Biochemist: The target is Immunity protein 8 of a polymorphic toxin system, from Actinomycetes.

Target sequence: MGEWLPVVYRGDEAWIGIMPDGRIGVGVELEGRATLEDSRFVPLWPLLERPFSKCLDELSQEWDTLGKGGVSTPEKLMELTVESAWNSGRPYWMRLAALWVIEMTHSENFDPGFVREILNEMRRSEIVESEVRNRMQQTTSIFPPADGE

Starting minibinder: MTRLEKYRREYEKIKEELKKHPEEYPELKDVLESIDGDLEELKKNGQYNYIEVEIIFYQYHDDLVPAFKKLR

This is the structural model for those sequences.
């Protein structure tokens, strides 16, 4: 058992860091409060309000430290955050997740299987606004619908 | 102002308005009771801290933020 190590500022007085048990978690500056796995990644939903590439860069810069916490890459952490928000049933957070997924289609290091599957769900969802859905259709040549392709 | 402070302010404003007009917004009453129930569960389980309270509140973003505008 180590001590709480805050690593990346999430905003709103919260930090992403390494819990005393070595797992990636969230807390305030002086104290870790919960692992991200136990919290189903909900504490990271506010990242979805930030520019995608800035968030990826900030996580990547500290990943030698954060990667010891049980999530293999910054891209995987962002995928888990998107998945958590999308599956929440909360329209505000689901819509923000959808915008990040569009960004993922233009980035090389995200899991193509994850992006394809979640895009298929988002394209069919009434929560996603028509303008965003049209942007998702423009990714069809890169990530065609799974059905028949 | 932190996100928690913002949500807590909206929550308190809605709560005050519902006291004045309790029969006009039954759906908002149900939302506030759900939030209160979630917060009580944290206290009961010894998990009442900044992070756990924050994630309860922002899960209700869609209920809290538009609801205050409806009360005007």
């Amino acid at each position: 058992m180590g001590e709480w190590l805050p690593v990346v500022y999430r905003g709103d007085e919260a930090w992403i860091g390494i819990m005393p048990d070595g797992r990636i978690g969230v807390g305030v500056e002086l104290e870790g409060r919960a692992t991200l796995e136990d919290s189903r990644f909900v504490p990271l939903w506010p990242l979805l309000e930030r520019p995608f590439s800035k968030c990826l860069d900030e996580l990547s810069q500290e990943w030698d430290t954060l990667g010891k916490g049980g999530v293999s890459t910054p891209e995987k952490l962002m995928e888990l955050t998107v998945e958590s928000a999308w599956n929440s049933g909360r329209p505000y957070w689901m819509r923000l997740a959808a915008l990040w997924v569009i960004e993922m289609t233009h980035s090389e290091n995200f899991d193509p299987g994850f992006v394809r599957e979640i895009l298929n769900e988002m394209r069919r969802s009434e929560i996603v606004e028509s303008e965003v859905r049209n942007r998702m259709q423009q990714t069809t040549s890169i990530f065609p619908p799974a059905d028949g392709e | 102002m932190t996100r928690l402070e913002k949500y807590r302010r909206e929550y308190e404003k809605i709560k005050e308005e519902l006291k004045k007009h309790p029969e006009e917004y039954p759906e908002l009453k149900d939302v506030l009771e759900s939030i209160d129930g979630d917060l009580e569960e944290l206290k009961k389980n010894g998990q009442y801290n900044y992070i756990e309270v924050e994630i309860i509140f922002y899960q209700y973003h869609d209920d809290l933020v538009p609801a205050f505008k409806k009360l005007r």

Structural biologist: Every structure and outcome here comes from computation, with nothing measured in an assay.

Biochemist: The first round replaces L with I at binder position 64, in helix 3, where leucine has no stable target contact. Does that impair binding?

Structural biologist: No, it improves predicted binding. Isoleucine makes no stable contact either, so the interface doesn't explain the gain. I64 joins the parent sequence, the best design so far, on which each round builds.

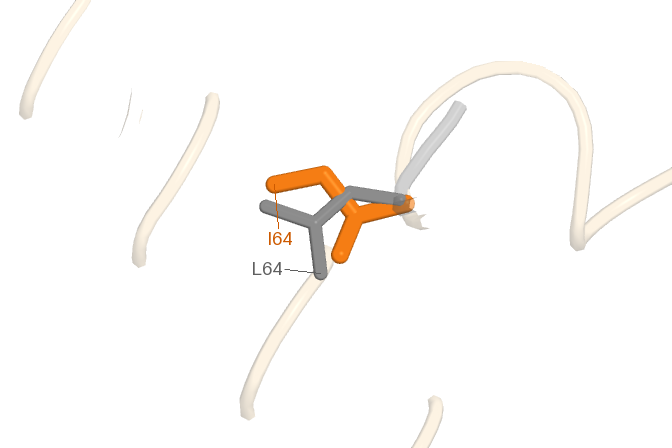
L to I at position 64, with the old side chain gray and the new one orange; target residues, blue elsewhere, are too distant to draw. Dashes in these pictures mark polar contacts in a single prediction; some don't hold up in repeat predictions, and the text doesn't count them.

Biochemist: Binder D62 rests against target P91 and Y92 and hydrogen-bonds to the Y92 backbone. Tell me whether D to G at position 62 affects binding.

Structural biologist: It seems to: predicted binding weakens sharply, and the binder can't be placed reliably. Glycine removes the bonding side chain and may also loosen helix 3.

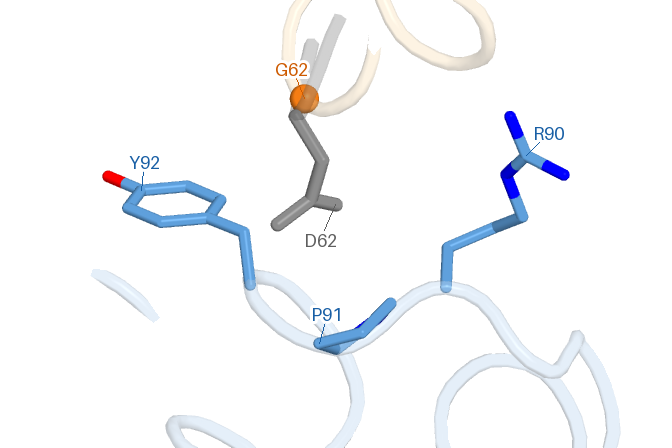
D to G at position 62, overlaid on the parent's pose, with target R90, P91 and Y92.

Biochemist: Binder T2, in a loop, touches target D12 and E13. Relative to the parent sequence, is T to S at position 2 tighter or looser?

Structural biologist: Much looser, by prediction. Serine only grazes D12, and binder I51 loses target P43. Threonine's extra methyl group probably helps seat this end of the chain.

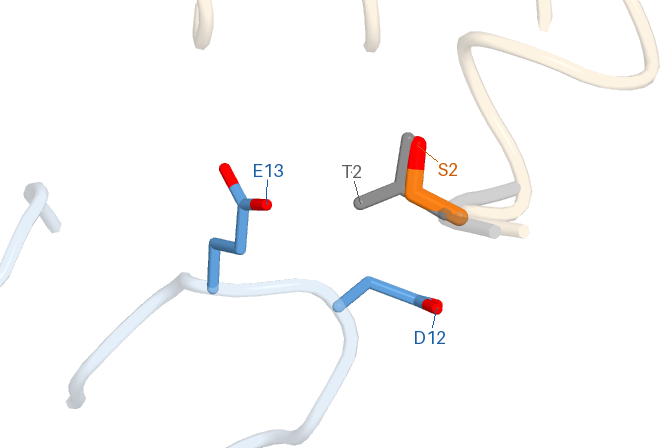
T to S at position 2, with target D12 and E13.

Biochemist: In helix 3, binder I55 lies against target V42 and P43. In which direction does I to P at position 55 push binding?

Structural biologist: Steeply downward, as modelled. The binder shifts, with proline meeting target V42, W45 and W93. Binder E52 gains a salt bridge to target R40, but binder T2, R3 and N49 each lose a contact. Proline likely distorts the helix.

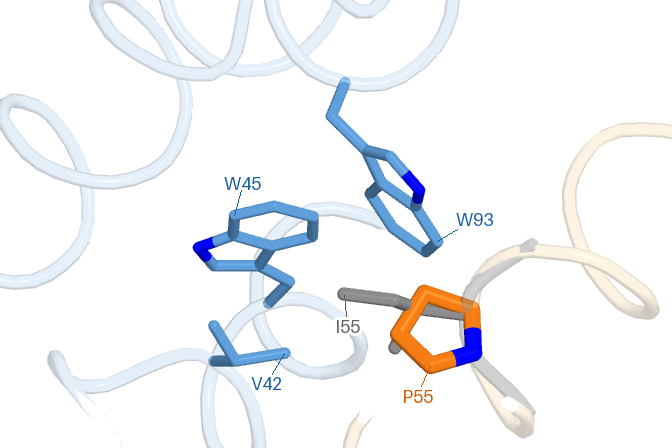
I to P at position 55, the parent overlaid on the new pose, with target V42, W45 and W93.

Biochemist: Further along that helix, H61 contacts target Y92. Does H to N at position 61 impair binding?

Structural biologist: Yes, predicted binding is badly impaired, and no dependable bound arrangement emerges. Histidine's ring may give the tyrosine a flat partner that a small amide can't match.

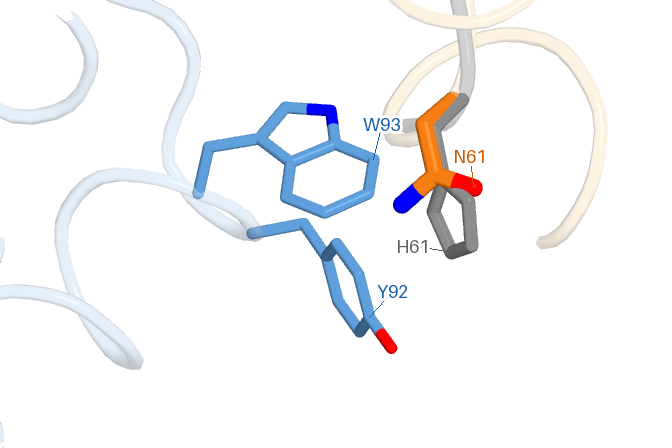
H to N at position 61, overlaid on the parent's pose, with target Y92 and W93.

Biochemist: Binder Y50, early in helix 3, touches target V28 and hydrogen-bonds to the target's D12 backbone. Tell me whether Y to R at position 50 affects binding.

Structural biologist: It doesn't appear to in the prediction. Arginine bonds to the backbones of target D12 and E13 and leans on E13, while the V28 contact goes and binder I51 loses target P43. Gains may offset losses. The parent sequence stays.

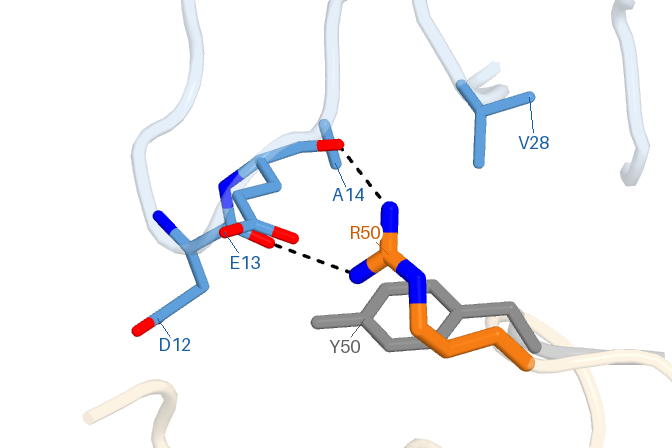
Y to R at position 50, with target D12, E13, A14 and V28.

Biochemist: Its neighbour I51 nestles among target V26, G27, R33 and P43. Is N in place of I at position 51 tighter or looser than the parent sequence?

Structural biologist: Neither; predicted affinity is about the same. Asparagine moves to target A34 and S39 and bonds to the D38 backbone. Binder T2 loses its contacts and R3 its backbone bond, while binder M1 and R3 make new contacts that may compensate.

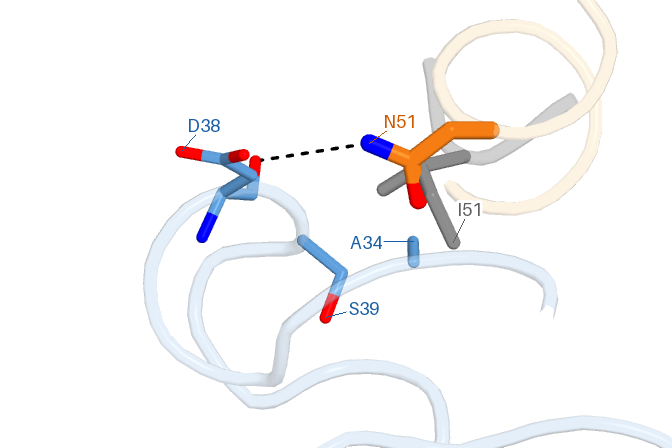
I to N at position 51, the parent overlaid on the new pose, with target A34, D38 and S39.

Biochemist: Starting from that same nestled isoleucine, which way does I to H at position 51 push binding?

Structural biologist: Nowhere much; computed binding stays put. Histidine meets target A34, D38 and S39, and the binder's N-terminus rearranges as before. Both polar replacements apparently find a comparable resting place nearby, and I51 is retained.

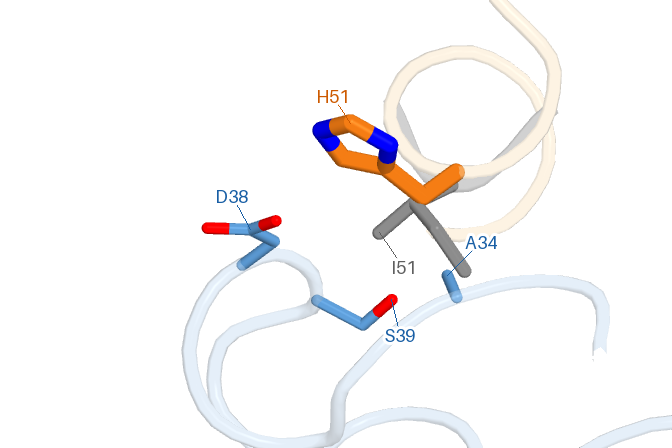
I to H at position 51, the parent overlaid on the new pose, with target A34, D38 and S39.

Biochemist: Back to binder D62, which holds target P91 and Y92. Does D to N at position 62 impair binding?

Structural biologist: Yes, severely in the prediction, leaving the binder's placement uncertain. Asparagine is nearly aspartate's size yet fares poorly, as glycine does. That suggests the carboxylate itself matters, perhaps as a stronger acceptor for the backbone hydrogen bond.

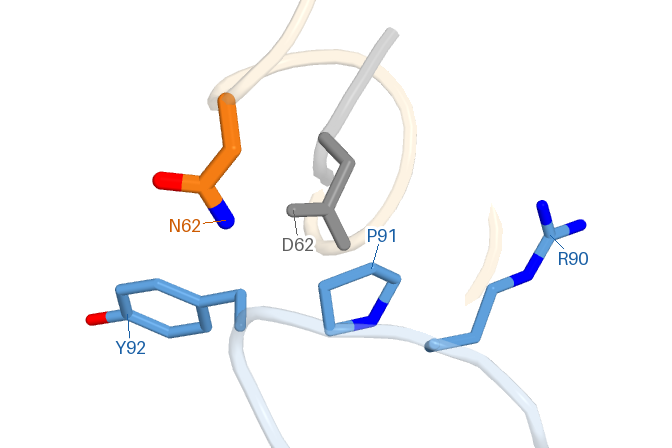
D to N at position 62, with target R90, P91 and Y92.

Biochemist: Binder Y7, in helix 1, only brushes target W93. Tell me whether Y to V at position 7 affects binding.

Structural biologist: It seems to: modelled binding weakens greatly, with no trustworthy placement. So faint a contact hardly explains that. Tyrosine may support the binder's own fold, and valine generally suits helices less well.

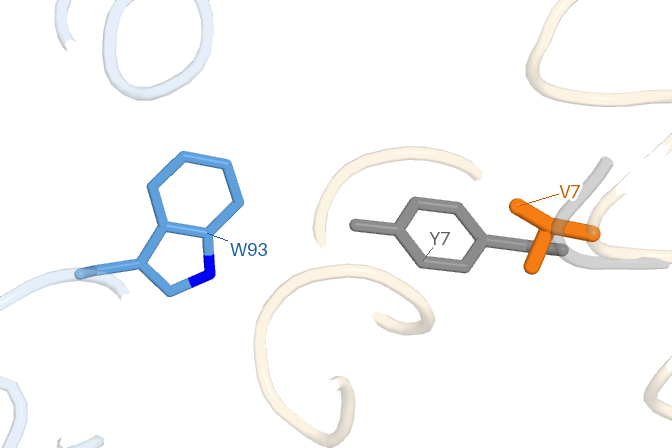
Y to V at position 7, with target W93.

Biochemist: Binder Q59, in helix 3, lies against target W45, and its backbone hydrogen-bonds to target R90. Relative to the parent sequence, is Q to L at position 59 tighter or looser?

Structural biologist: Tighter, as predicted. Leucine keeps both interactions, and binder Y58 gains contact with target V42. A nonpolar side chain probably suits the tryptophan better, while the backbone bond needs no glutamine. L59 joins I64 in the parent sequence.

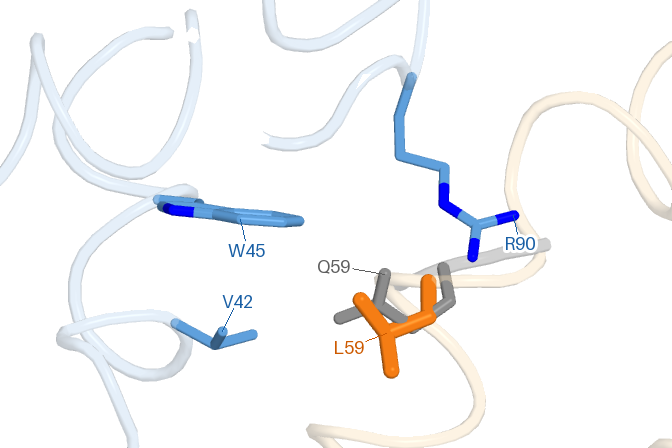
Q to L at position 59, with target V42, W45 and R90.

Biochemist: Binder K6, in helix 1, has no lasting target contact. In which direction does K to I at position 6 push binding?

Structural biologist: Nowhere appreciable, by prediction. Isoleucine doesn't engage the target either. Binder R3 loses its salt bridge to target D12, apparently at little cost.

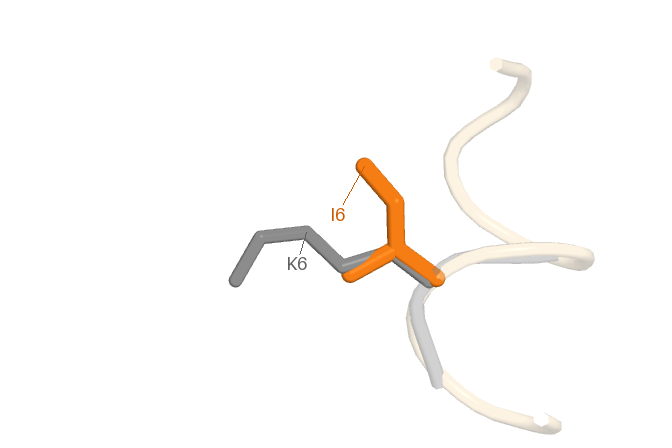
K to I at position 6, with no target residue near enough to draw.

Biochemist: Y11, in the same helix, also lacks a regular target partner. Does Y to F at position 11 impair binding?

Structural biologist: No; predicted binding is left intact. Phenylalanine finds no partner either, so the hydroxyl looks dispensable.

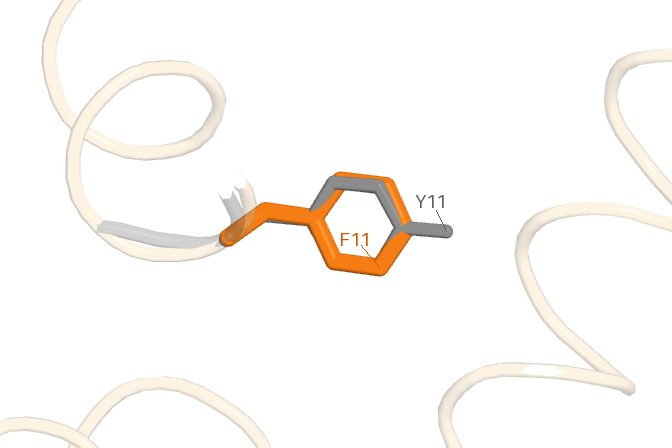
Y to F at position 11, with no target residue in drawing range.

Biochemist: Binder F68, late in helix 3, makes no consistent target contact. Tell me whether F to Y at position 68 affects binding.

Structural biologist: It doesn't appear to, as modelled. Tyrosine also stays off the target, probably leaving its hydroxyl nothing to contribute.

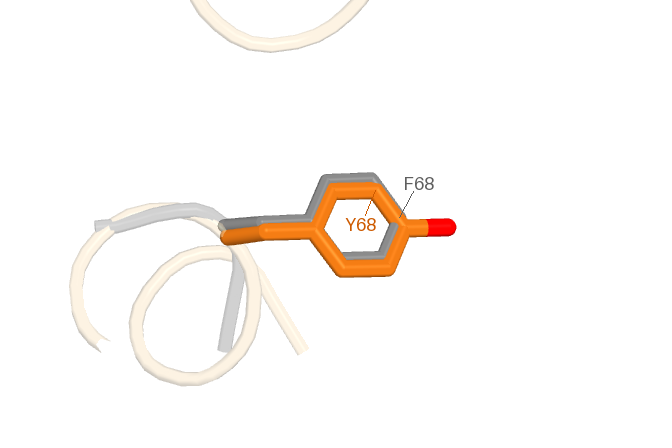
F to Y at position 68, with no target residue close enough to show.

Biochemist: Binder E24 sits in a loop without a firm target contact. Is E to K at position 24 tighter or looser than the parent sequence?

Structural biologist: Neither; expected affinity roughly matches. Lysine gains no contact. The salt bridge from binder R3 to target D12 disappears again, further suggesting it is expendable.

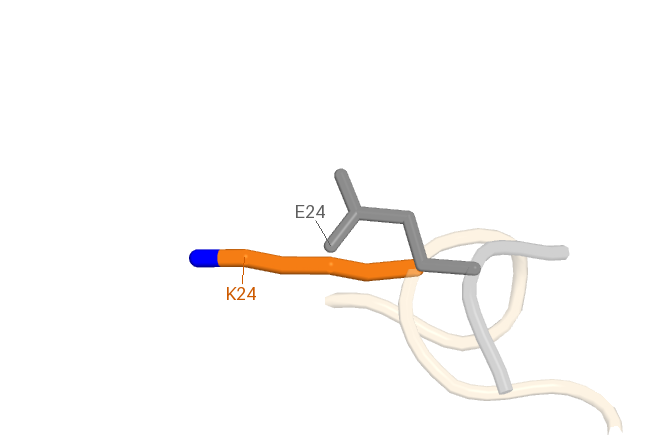
E to K at position 24, with the target too distant to draw.

Biochemist: Binder E33, in helix 2, has no settled target contact. Which way does E to K at position 33 push binding?

Structural biologist: Nowhere; predicted binding stays about level. Lysine remains unengaged, so this charge reversal probably lies too far from the interface to matter.

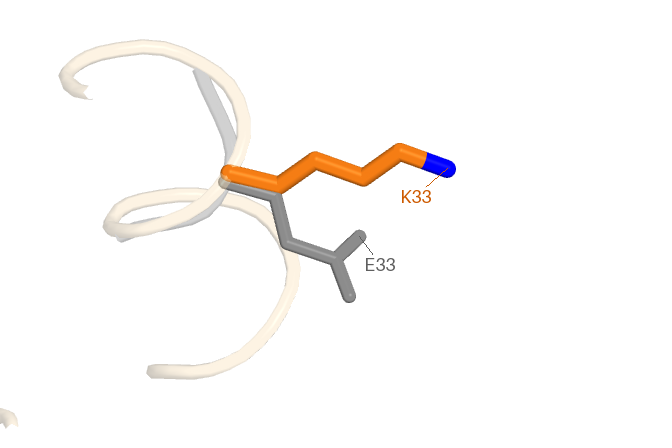
E to K at position 33, with no target residue near enough to show.

Biochemist: Binder R3, in helix 1, forms salt bridges with target D12 and E49, and its backbone bonds to D12. Does R to Y at position 3 impair binding?

Structural biologist: Yes, predicted binding is impaired. Tyrosine keeps the backbone bond, touches both acids and hydrogen-bonds to E49, but forms no salt bridge. Binder Y50 and L59 gain packing against target E13 and R90 respectively, while binder H61 loses target W93. This acidic patch likely prefers a positive charge.

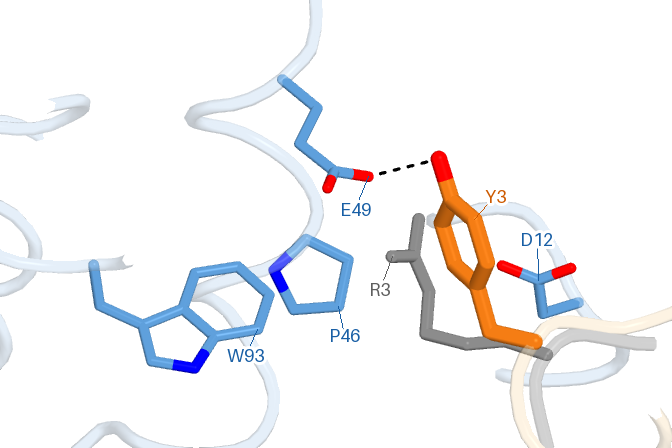
R to Y at position 3, with target D12, P46, E49 and W93.

Biochemist: Which design comes out best overall?

Structural biologist: The predictions favor the one carrying just L to I at position 64 and Q to L at position 59. It improves on the start, and its interface is modelled with confidence.

Final sequence: MTRLEKYRREYEKIKEELKKHPEEYPELKDVLESIDGDLEELKKNGQYNYIEVEIIFYLYHDDIVPAFKKLR

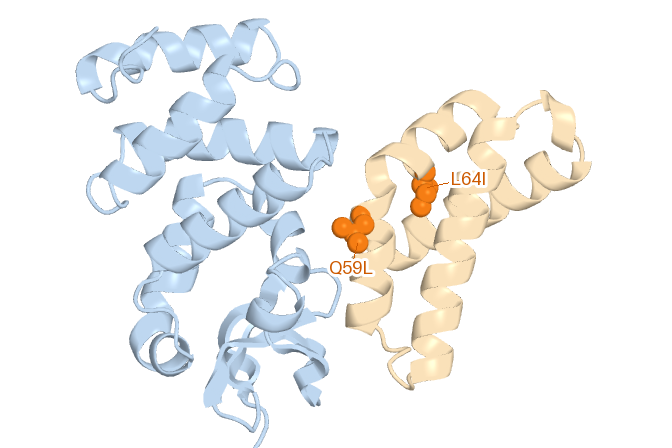
The whole final complex, target pale blue and binder pale orange, with the replaced side chains L59 and I64 as orange spheres.

Biochemist: So what does this target want from a binder?

Structural biologist: The predictions favor an unbroken helix 3 laid along the target's nonpolar and aromatic surface. Binder I55 covers target V42 and P43, L59 meets target W45, and Y58, never itself replaced, spans target V42, W45, P46 and W93. Beside target Y92, they favor histidine's ring at binder position 61 and aspartate's carboxylate at 62.

Near the N-terminus, they favor threonine at 2 against target D12 and E13, positively charged arginine at 3 facing target D12 and E49, and tyrosine at 7. Binder E54 pairs with target R10, though its importance is untested. Positions 50 and 51 accept the polar alternatives tried, and isoleucine is preferred at 64 for reasons the contacts don't reveal.

They argue against proline at 55, glycine or asparagine at 62, removing the charge at 3, and shrinking residues 2, 7 or 61. Most replacements away from the interface leave predicted binding unchanged.